The target is YfiL, an uncharacterized protein from Escherichia coli. The site is a largely helical surface together with the loop that forms the protein's C-terminal tail, and the binder is a nanobody of 118 residues. All structures here are predictions, and every effect on binding is computed from them rather than measured.

Target sequence: MMKKFIAPLLALLVSGCQIDPYTHAPTLTSTDWYDVGMEDAISGSAIKDDDAFSDSQADRGLYLKGYAEGQKKTCQTDFTYARGLSGKSFPASCNNVENASQLHEVWQKGADENASTIRLN

Starting nanobody: QVQLVESGGGLVQPGGSLRLSCAASGFTVSGSLMIWVRQAPGKGPEWIAYIVGDETYIRDDSTKGRFTISRDNAKNTLYLQMTSLKPEDTALYYCARISFSGGEKTYRGPGTQVTVSS

A model of the two together, with the target as the first chain:
């Protein structure tokens, strides 16, 4: 009867039903800061200033890990060309990556094709 | 080898609908920038929509919200859903992949003809 069938999972589900809707300050977990970092990089935003982390090096560390993963996803030629083609700015999150010069060239090609009656041959 | 083959074109009356397909081989559509292009008689090619990752974009001035781009990753196939078709939509429609690996390369299919006539 002490097997894995009932107690811990059911207790957690029942105890979680009453969430206080008046929680005032958001508590950022390690997962939240990782997701914030990833979203900033993918949206093309620059890295946040240190003030954003309230002197928490752990929170800044998680943010930077998420940001780096977001850079891997978005700082690619296909995505930067598409950003240019749709009239979006070059992503600031890609300014300092190893191939930033190539990404700028590819983004500019997309931007030139957006700014005129663009032809693909 | 990279290959793109379009299908689903044909003759339709104004106000009709068509779904164009672009079957891809030699690469994965889901990992690529894919673009629909059309070329009307006597005119240059005109890009109309793209998909890359989870982002889609429709060129509003050309389609006025009548076209939708999508893909089926399991079938490695790109789609263009066209509705409320007009005579000015008459063109050869083809899909293209732009690759920047090992230099810039553009791959396209032979296209499928769409003719909108009353």
């Amino acid at each position: 009867m002490m097997k894995k069938f009932i107690a811990p999972l059911l207790a957690l589900l029942v105890s979680g039903c009453q969430i206080d809707p008046y929680t005032h300050a958001p508590t950022l977990t390690s997962t939240d800061w990782y997701d914030v970092g990833m979203e900033d990089a993918i949206s093309g935003s620059a890295i946040k200033d240190d003030d954003a982390f309230s002197d928490s090096q752990a929170d800044r560390g998680l943010y930077l890990k998420g940001y780096a993963e977001g850079q891997k996803k978005t700082c690619q030629t296909d995505f930067t060309y598409a950003r240019g083609l749709s009239g979006k700015s070059f992503p600031a999150s890609c300014n300092n990556v190893e191939n930033a010069s190539q990404l700028h060239e590819v983004w500019q090609k997309g931007a030139d094709e957006n700014a005129s009656t663009i032809r693909l041959n | 080898q990279v290959q793109l083959v379009e299908s689903g074109g044909g003759l339709v009356q104004p106000g009709g609908s068509l779904r164009l397909s672009c079957a891809a081989s030699g690469f994965t559509v889901s990992g690529s920038l894919m673009i629909w292009v059309r070329q009307a008689p006597g005119k240059g090619p005109e890009w109309i929509a793209y998909i890359v990752g989870d982002e889609t974009y429709i060129r509003d001035d050309s389609t006025k919200g009548r076209f939708t781009i999508s893909r089926d990753n399991a079938k490695n196939t790109l789609y263009l859903q066209m509705t409320s078709l007009k005579p000015e939509d008459t063109a050869l429609y083809y899909c293209a992949r732009i690759s920047f690996s090992g230099g810039e390369k553009t791959y396209r299919g032979p296209g499928t003809q769409v003719t909108v006539s009353s």

In the starting model, binder residues L33, Y50, V52, Y57, I98 and F100 lie along the target helix that runs from T77 to S86. The binder's V37, W47 and R59 reach the tail, while its E55 and E104 form salt bridges with target K88 and K109. Each step is made on the best design so far, the incumbent, and compared with it.

Think of the first step, S32->N, as a large downgrade to predicted binding. The CDR1 serine only grazes target D78, and with asparagine the model cannot place the nanobody reliably. The larger amide may fit poorly here, but so faint an original contact does not explain so large a loss. The serine stays.

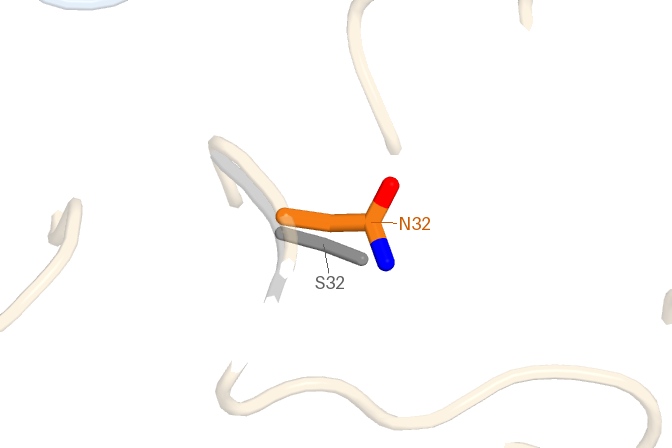
S32->N with the old binder laid onto the new pose, the old side chain gray and the new one orange; target residues, blue when drawn, are out of range. Each close-up shows one of several predicted models, with close polar atoms joined by dashes; the description keeps to bonds found in a majority of the models.

Per the model, R59->V probably impairs recognition of the target severely. The CDR2 arginine hydrogen-bonds to the backbone of target S116 in the tail, whereas the valine variant has no dependable docking. Valine has neither the reach nor a side-chain donor, which may cost the binder a hold on that loop. R59 is kept.

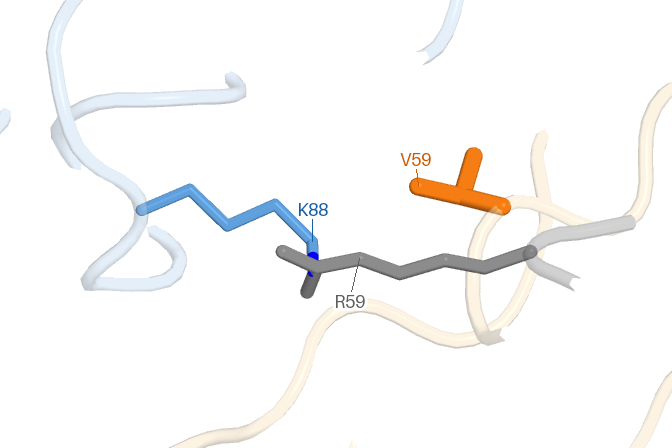
R59->V with target K88, the old binder overlaid on the new pose.

Flagging Y57->V, which is predicted to bind more loosely than the incumbent. This CDR2 tyrosine rests against target S86, and after the change the placement of the binder is uncertain. A short, nonpolar side chain that branches next to the backbone may be a poor match for this spot. The change is dropped.

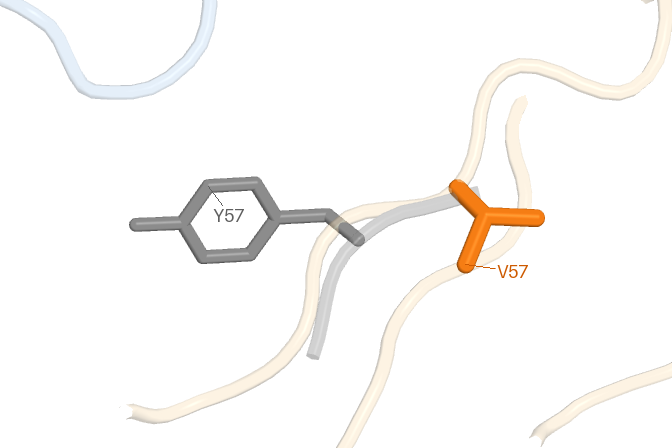
Y57->V with the old binder laid onto the new pose and no target residue in range.

Here is the call for Y57->H: predicted binding is flat. Histidine lies against target S86 as tyrosine does, so a smaller polar ring seems adequate. Binder P45 gains a backbone hydrogen bond with target I118, but binder Y50 loses its bond to S86, and binder E104 comes near the like charge of target E113. The incumbent stands.

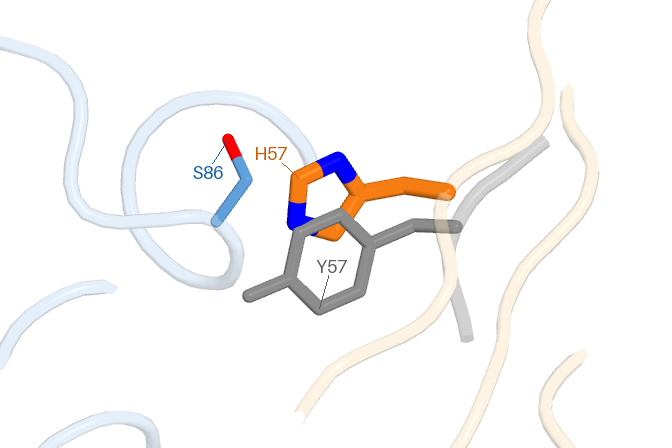
Y57->H beside target S86.

From what the model says, S101->T likely enhances binding slightly. The change adds a methyl group in CDR3, where neither residue makes lasting contact with the target, so the contacts do not explain the gain. An effect on the shape of the loop next to binder F100 is one possibility. T101 is carried forward in the new incumbent.

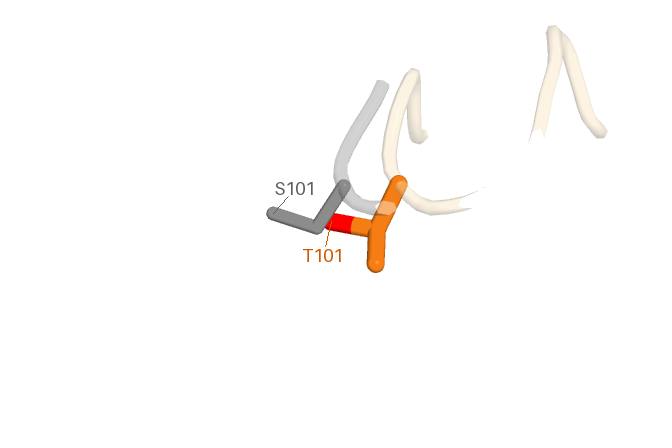
S101->T, with no target residue near enough to draw.

Think of Y57->N as neutral for predicted binding. The ring's contact with target S86 gives way to a hydrogen bond between the new amide and target N121. Binder L33 gains a backbone hydrogen bond to target D78, while binder Y50 loses its bond to S86 and binder R59 approaches the positive charge of target R119. These effects may cancel, and the tyrosine stays.

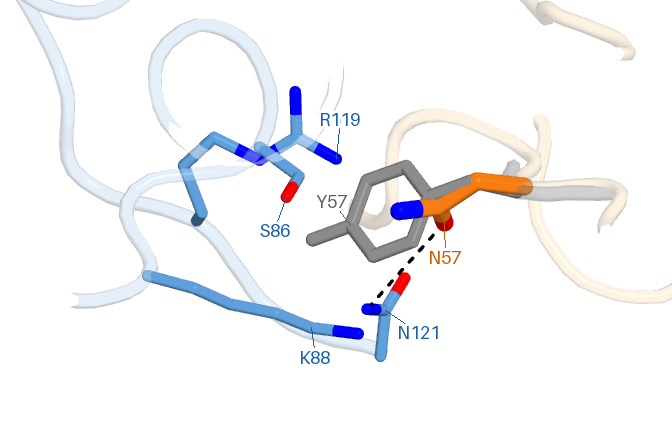
Y57->N among target S86, K88, R119 and N121.

Per the model, G53->M probably leaves recognition of the target intact. The CDR2 glycine hardly reaches target F79, whereas methionine lies against both F79 and K73. The neighbouring binder E55 also meets F79 but gives up its salt bridge to target K88. The added packing brings no net benefit, and the change is not kept.

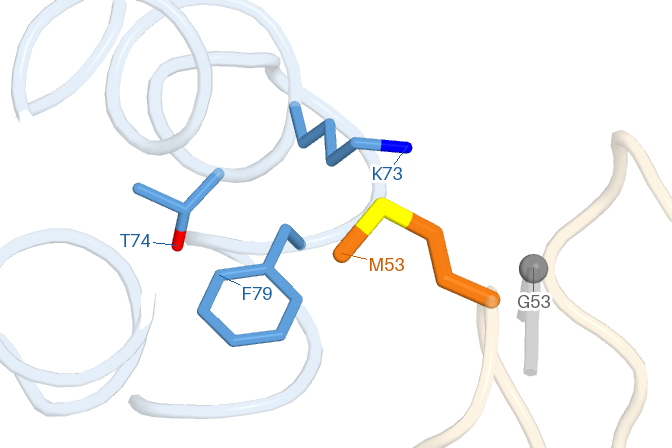
G53->M with target K73, T74 and F79.

Flagging L33->R + Y50->V + V52->K + E104->M, expected to bind far more loosely than the incumbent. Binder L33, Y50 and V52 cover target D78, F79, Y81, A82 and S86, and binder E104 pairs with target K109. With all four replaced, no credible complex emerges. Putting two long cationic side chains into nonpolar packing positions is a plausible cause, though no single change can be blamed. All are discarded.

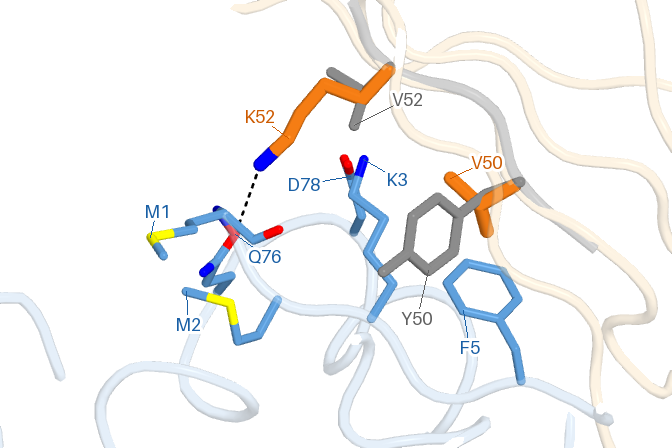
V52->K and Y50->V with target M1, M2, K3, F5, Q76 and D78, the old binder overlaid on the new pose.

The call for E104->V is that modelled binding is flat. The CDR3 salt bridge to target K109 disappears, and valine only brushes K109 and Y81. Packing shifts elsewhere, with binder L33 trading target D78 for A82 and binder I98 leaving Y81. The salt bridge appears dispensable, as ion pairs exposed to water often are. The incumbent is unchanged.

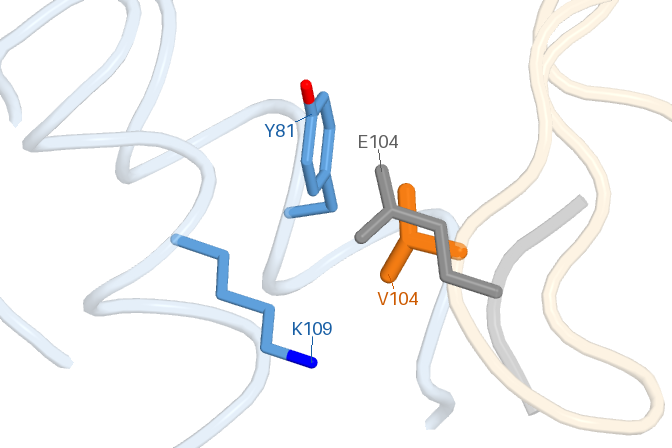
E104->V near target Y81 and K109.

From what the model says, V29->I likely has no effect on binding. This CDR1 position keeps no regular contact with the target, with or without the extra carbon. Binder R38 and K43 pick up contacts with target L120, and binder E46 with target T117, but to no evident advantage. V29 remains.

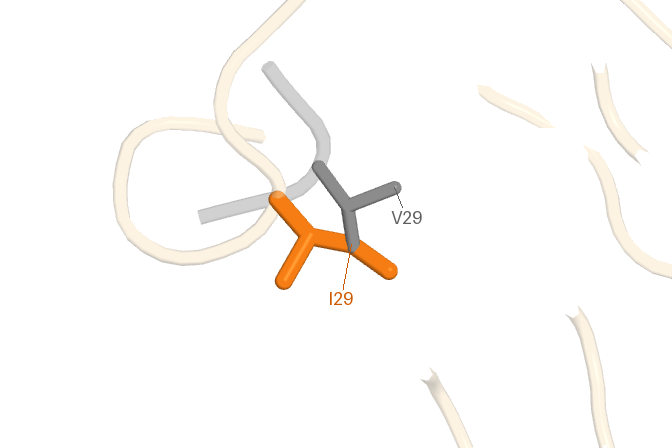
V29->I, with no target residue in drawing range.

Think of Y50->T as a large upgrade to predicted binding. The CDR2 tyrosine lies on target A82 and S86, hydrogen-bonding to S86 and to the A82 backbone, whereas threonine only skims A82 and L85. Around it, binder Y57 moves against A82, and the framework engages target I118 through V37 packing and a backbone-to-backbone hydrogen bond from P45. Binder E55 loses its salt bridge to target K88.

The smaller residue may let the binder settle better against helix and tail together. The P45 bond alone is an unlikely explanation, since it also appears with the neutral Y57->H. This variant becomes the incumbent.

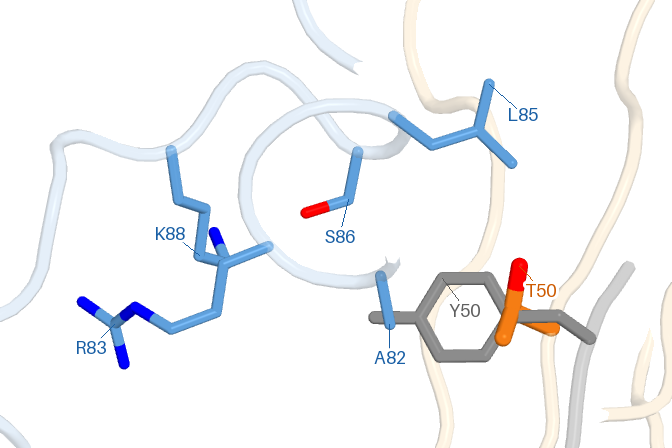
Y50->T facing target A82, R83, L85, S86 and K88.

Per the model, Y57->T + T101->S + E104->V + T106->A probably impairs recognition greatly. In the incumbent, binder Y57 spans target A82, S86 and K88, binder E104 pairs with target K109, and T106 in CDR3 rests on target L120. The variant, which also undoes the small gain at position 101, cannot be docked with confidence. Threonine at 57 branches like the valine that fares poorly there, but its share is not isolated. The set is rejected.

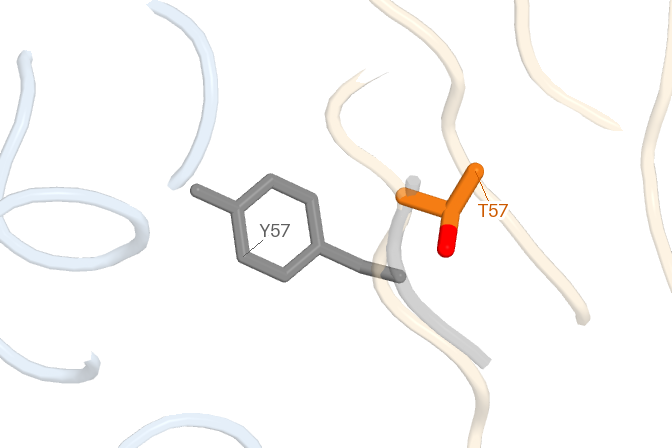
Y57->T with the old binder laid onto the new pose and no target residue close enough to show.

Flagging G31->D, probably indistinguishable from the incumbent in predicted binding. Neither residue at this CDR1 position holds a contact with the target, so the new charge has no partner there. Binder E55, T56 and Y57 pick up target K4, K3 and M2 respectively, and Y57 leaves target K88, with no net effect. The incumbent keeps its glycine.

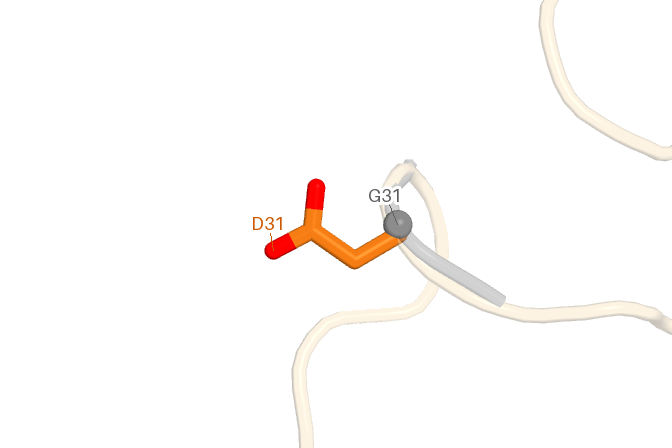
G31->D, with no target residue near enough to appear.

Here is the call for G31->D + Y57->T + S99->V + E104->V: predicted binding is sharply down. Binder positions 31 and 99 start without stable target contacts, but the ring at 57 and the acid that pairs with target K109 are both removed, and the model finds no trustworthy arrangement. G31->D and E104->V are each neutral alone in earlier steps, so suspicion falls on Y57->T, S99->V in CDR3, or the combination. Nothing is carried forward.

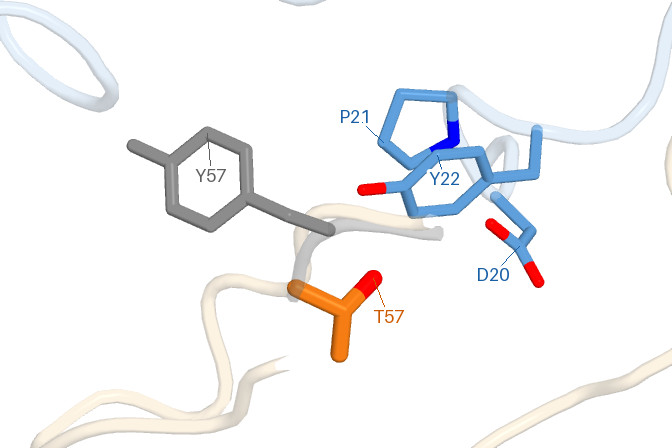
Y57->T with target D20, P21 and Y22, the old binder overlaid on the new pose.

From what the model says, G31->D + S32->R + T50->Y + Y57->S likely enhances binding. In CDR1, where neither old residue is engaged, R32 forms a salt bridge with target D78 and D31 just reaches the same residue. The restored Y50 covers target A82, L85 and S86 and regains its hydrogen bonds. S57 retains only a light touch on S86 in place of the tyrosine's broad packing.

The binder also shifts. Its L33 backbone bonds to D78, and its W47 lies on target I118 and bonds to the backbone of target N114, while its V37 leaves target L120 and its E104 loses the salt bridge to target K109. Arginine suits the acidic D78, and a small residue at 57 may make room for the ring at 50, but neither idea is tested separately. All four changes enter the incumbent.

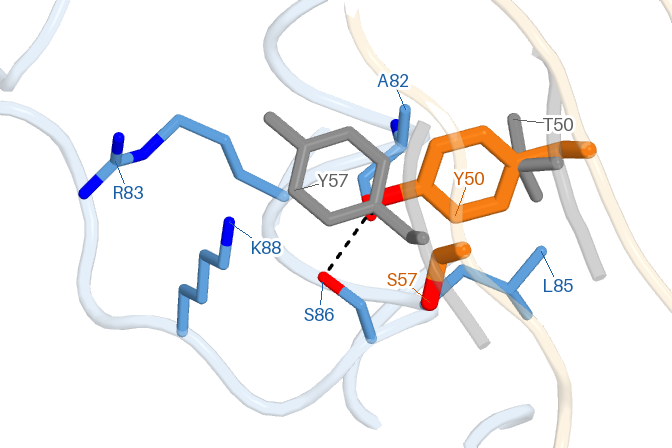
T50->Y and Y57->S against target A82, R83, L85, S86 and K88.

Think of T106->A as a downgrade to computed binding. Alanine still contacts target L120 and adds N121, but binder R59 loses both its packing against target A115 and its hydrogen bond to the S116 backbone. Threonine may hold the tail in a position that R59 can grip, which would agree with the cost of replacing R59 itself. T106 stays.

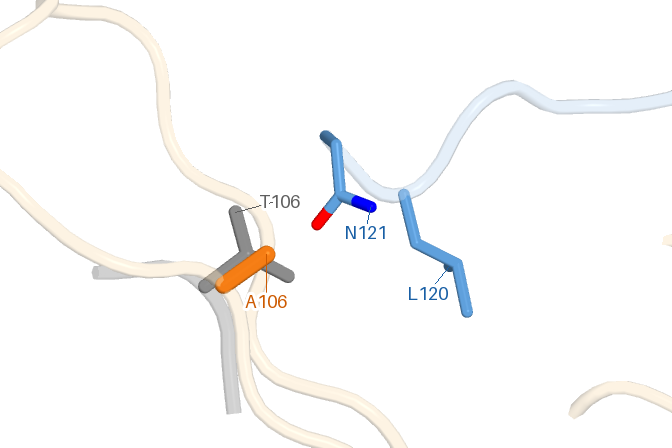
T106->A beside target L120 and N121.

Per the model, R32->S + S57->N + S99->T + T106->A probably does heavy damage to recognition. The salt bridge to target D78 gives way to glancing contacts from binder S32 and T99, while N57 still only skims target S86 and A106 stays on target L120. Binder L33 loses its bond to D78, and binder W47 lets go of target N114 and I118. A weaker hold on D78 plausibly adds to the cost of T106->A. The incumbent holds.

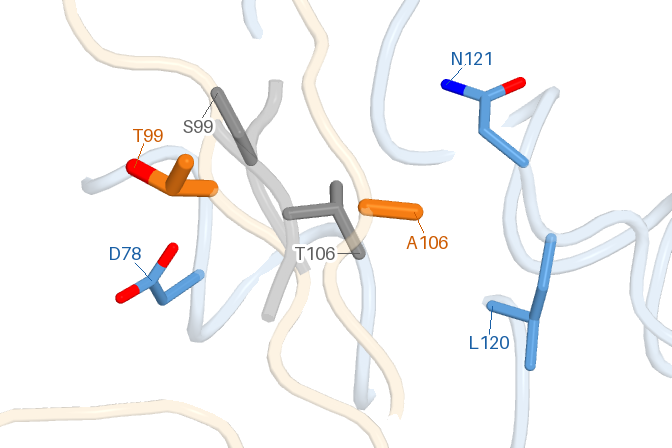
T106->A and S99->T with target D78, L120 and N121.

Flagging R32->N + S99->V + E104->V + T106->A, modelled as far looser than the incumbent. Binder N32 and V99 make no persistent target contact, and target D78 loses both the salt bridge and the bond from binder L33. Binder V104 gains packing with target Y81 and K109, and the A106 backbone bonds to target N121, but binder V37 leaves target I118 and binder W47 loses its bond to target N114. The new contacts apparently cannot replace the old, and the set is not adopted.

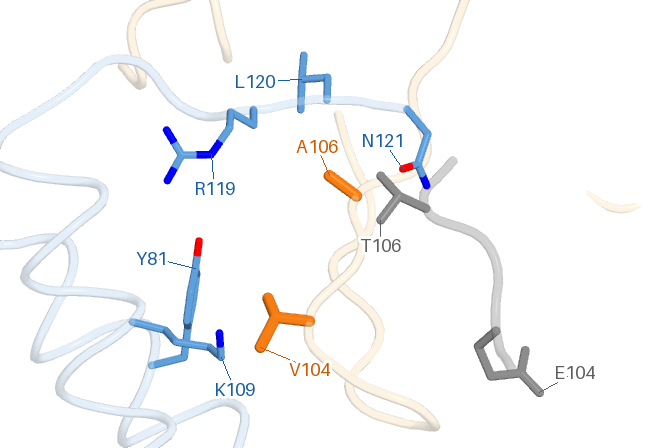
T106->A and E104->V with target Y81, K109, R119, L120 and N121, the old binder overlaid on the new pose.

The best design of the series differs from the start by G31->D + S32->R + Y57->S + S101->T. It is predicted to bind far better than the starting nanobody, and its interface is modelled with confidence.

Its sequence: QVQLVESGGGLVQPGGSLRLSCAASGFTVSDRLMIWVRQAPGKGPEWIAYIVGDETSIRDDSTKGRFTISRDNAKNTLYLQMTSLKPEDTALYYCARISFTGGEKTYRGPGTQVTVSS

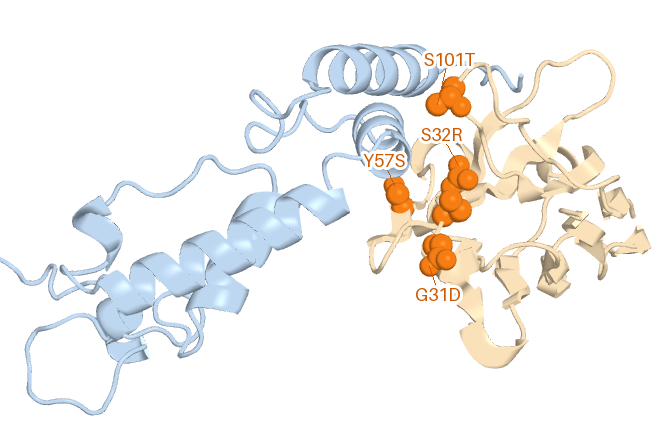
The whole final complex, with the target pale blue, the binder pale orange and the side chains that differ from the start as orange spheres.

The predictions favor a binder that holds the target's T77 to S86 helix and its tail at once. On the helix, they favor arginine at binder position 32 opposite target D78, supported by a backbone hydrogen bond from binder L33, although the arginine's benefit is seen only in combination. Nonpolar side chains at binder L33, V52, I98 and F100 cover the surface around target F79, Y81 and A82. Binder positions 50 and 57 are best treated as a pair: T50 with Y57 and Y50 with S57 both occur in designs that outrank those with two tyrosines.

On the tail, the predictions favor a long hydrogen-bond donor at binder R59 for the backbone of target A115 and S116, and threonine over alanine at binder position 106 beside target L120. Framework residues V37, P45 and W47 gather around target I118, though no step varies them.

The models argue against asparagine at binder position 32, valine at 59, and valine or possibly threonine at 57. Charged replacements for binder L33 and V52 are also suspect, on the evidence of one combined step. The salt bridge to target K109 appears optional, and extra contacts with the target's N-terminus or with its N121 bring no predicted gain in these designs.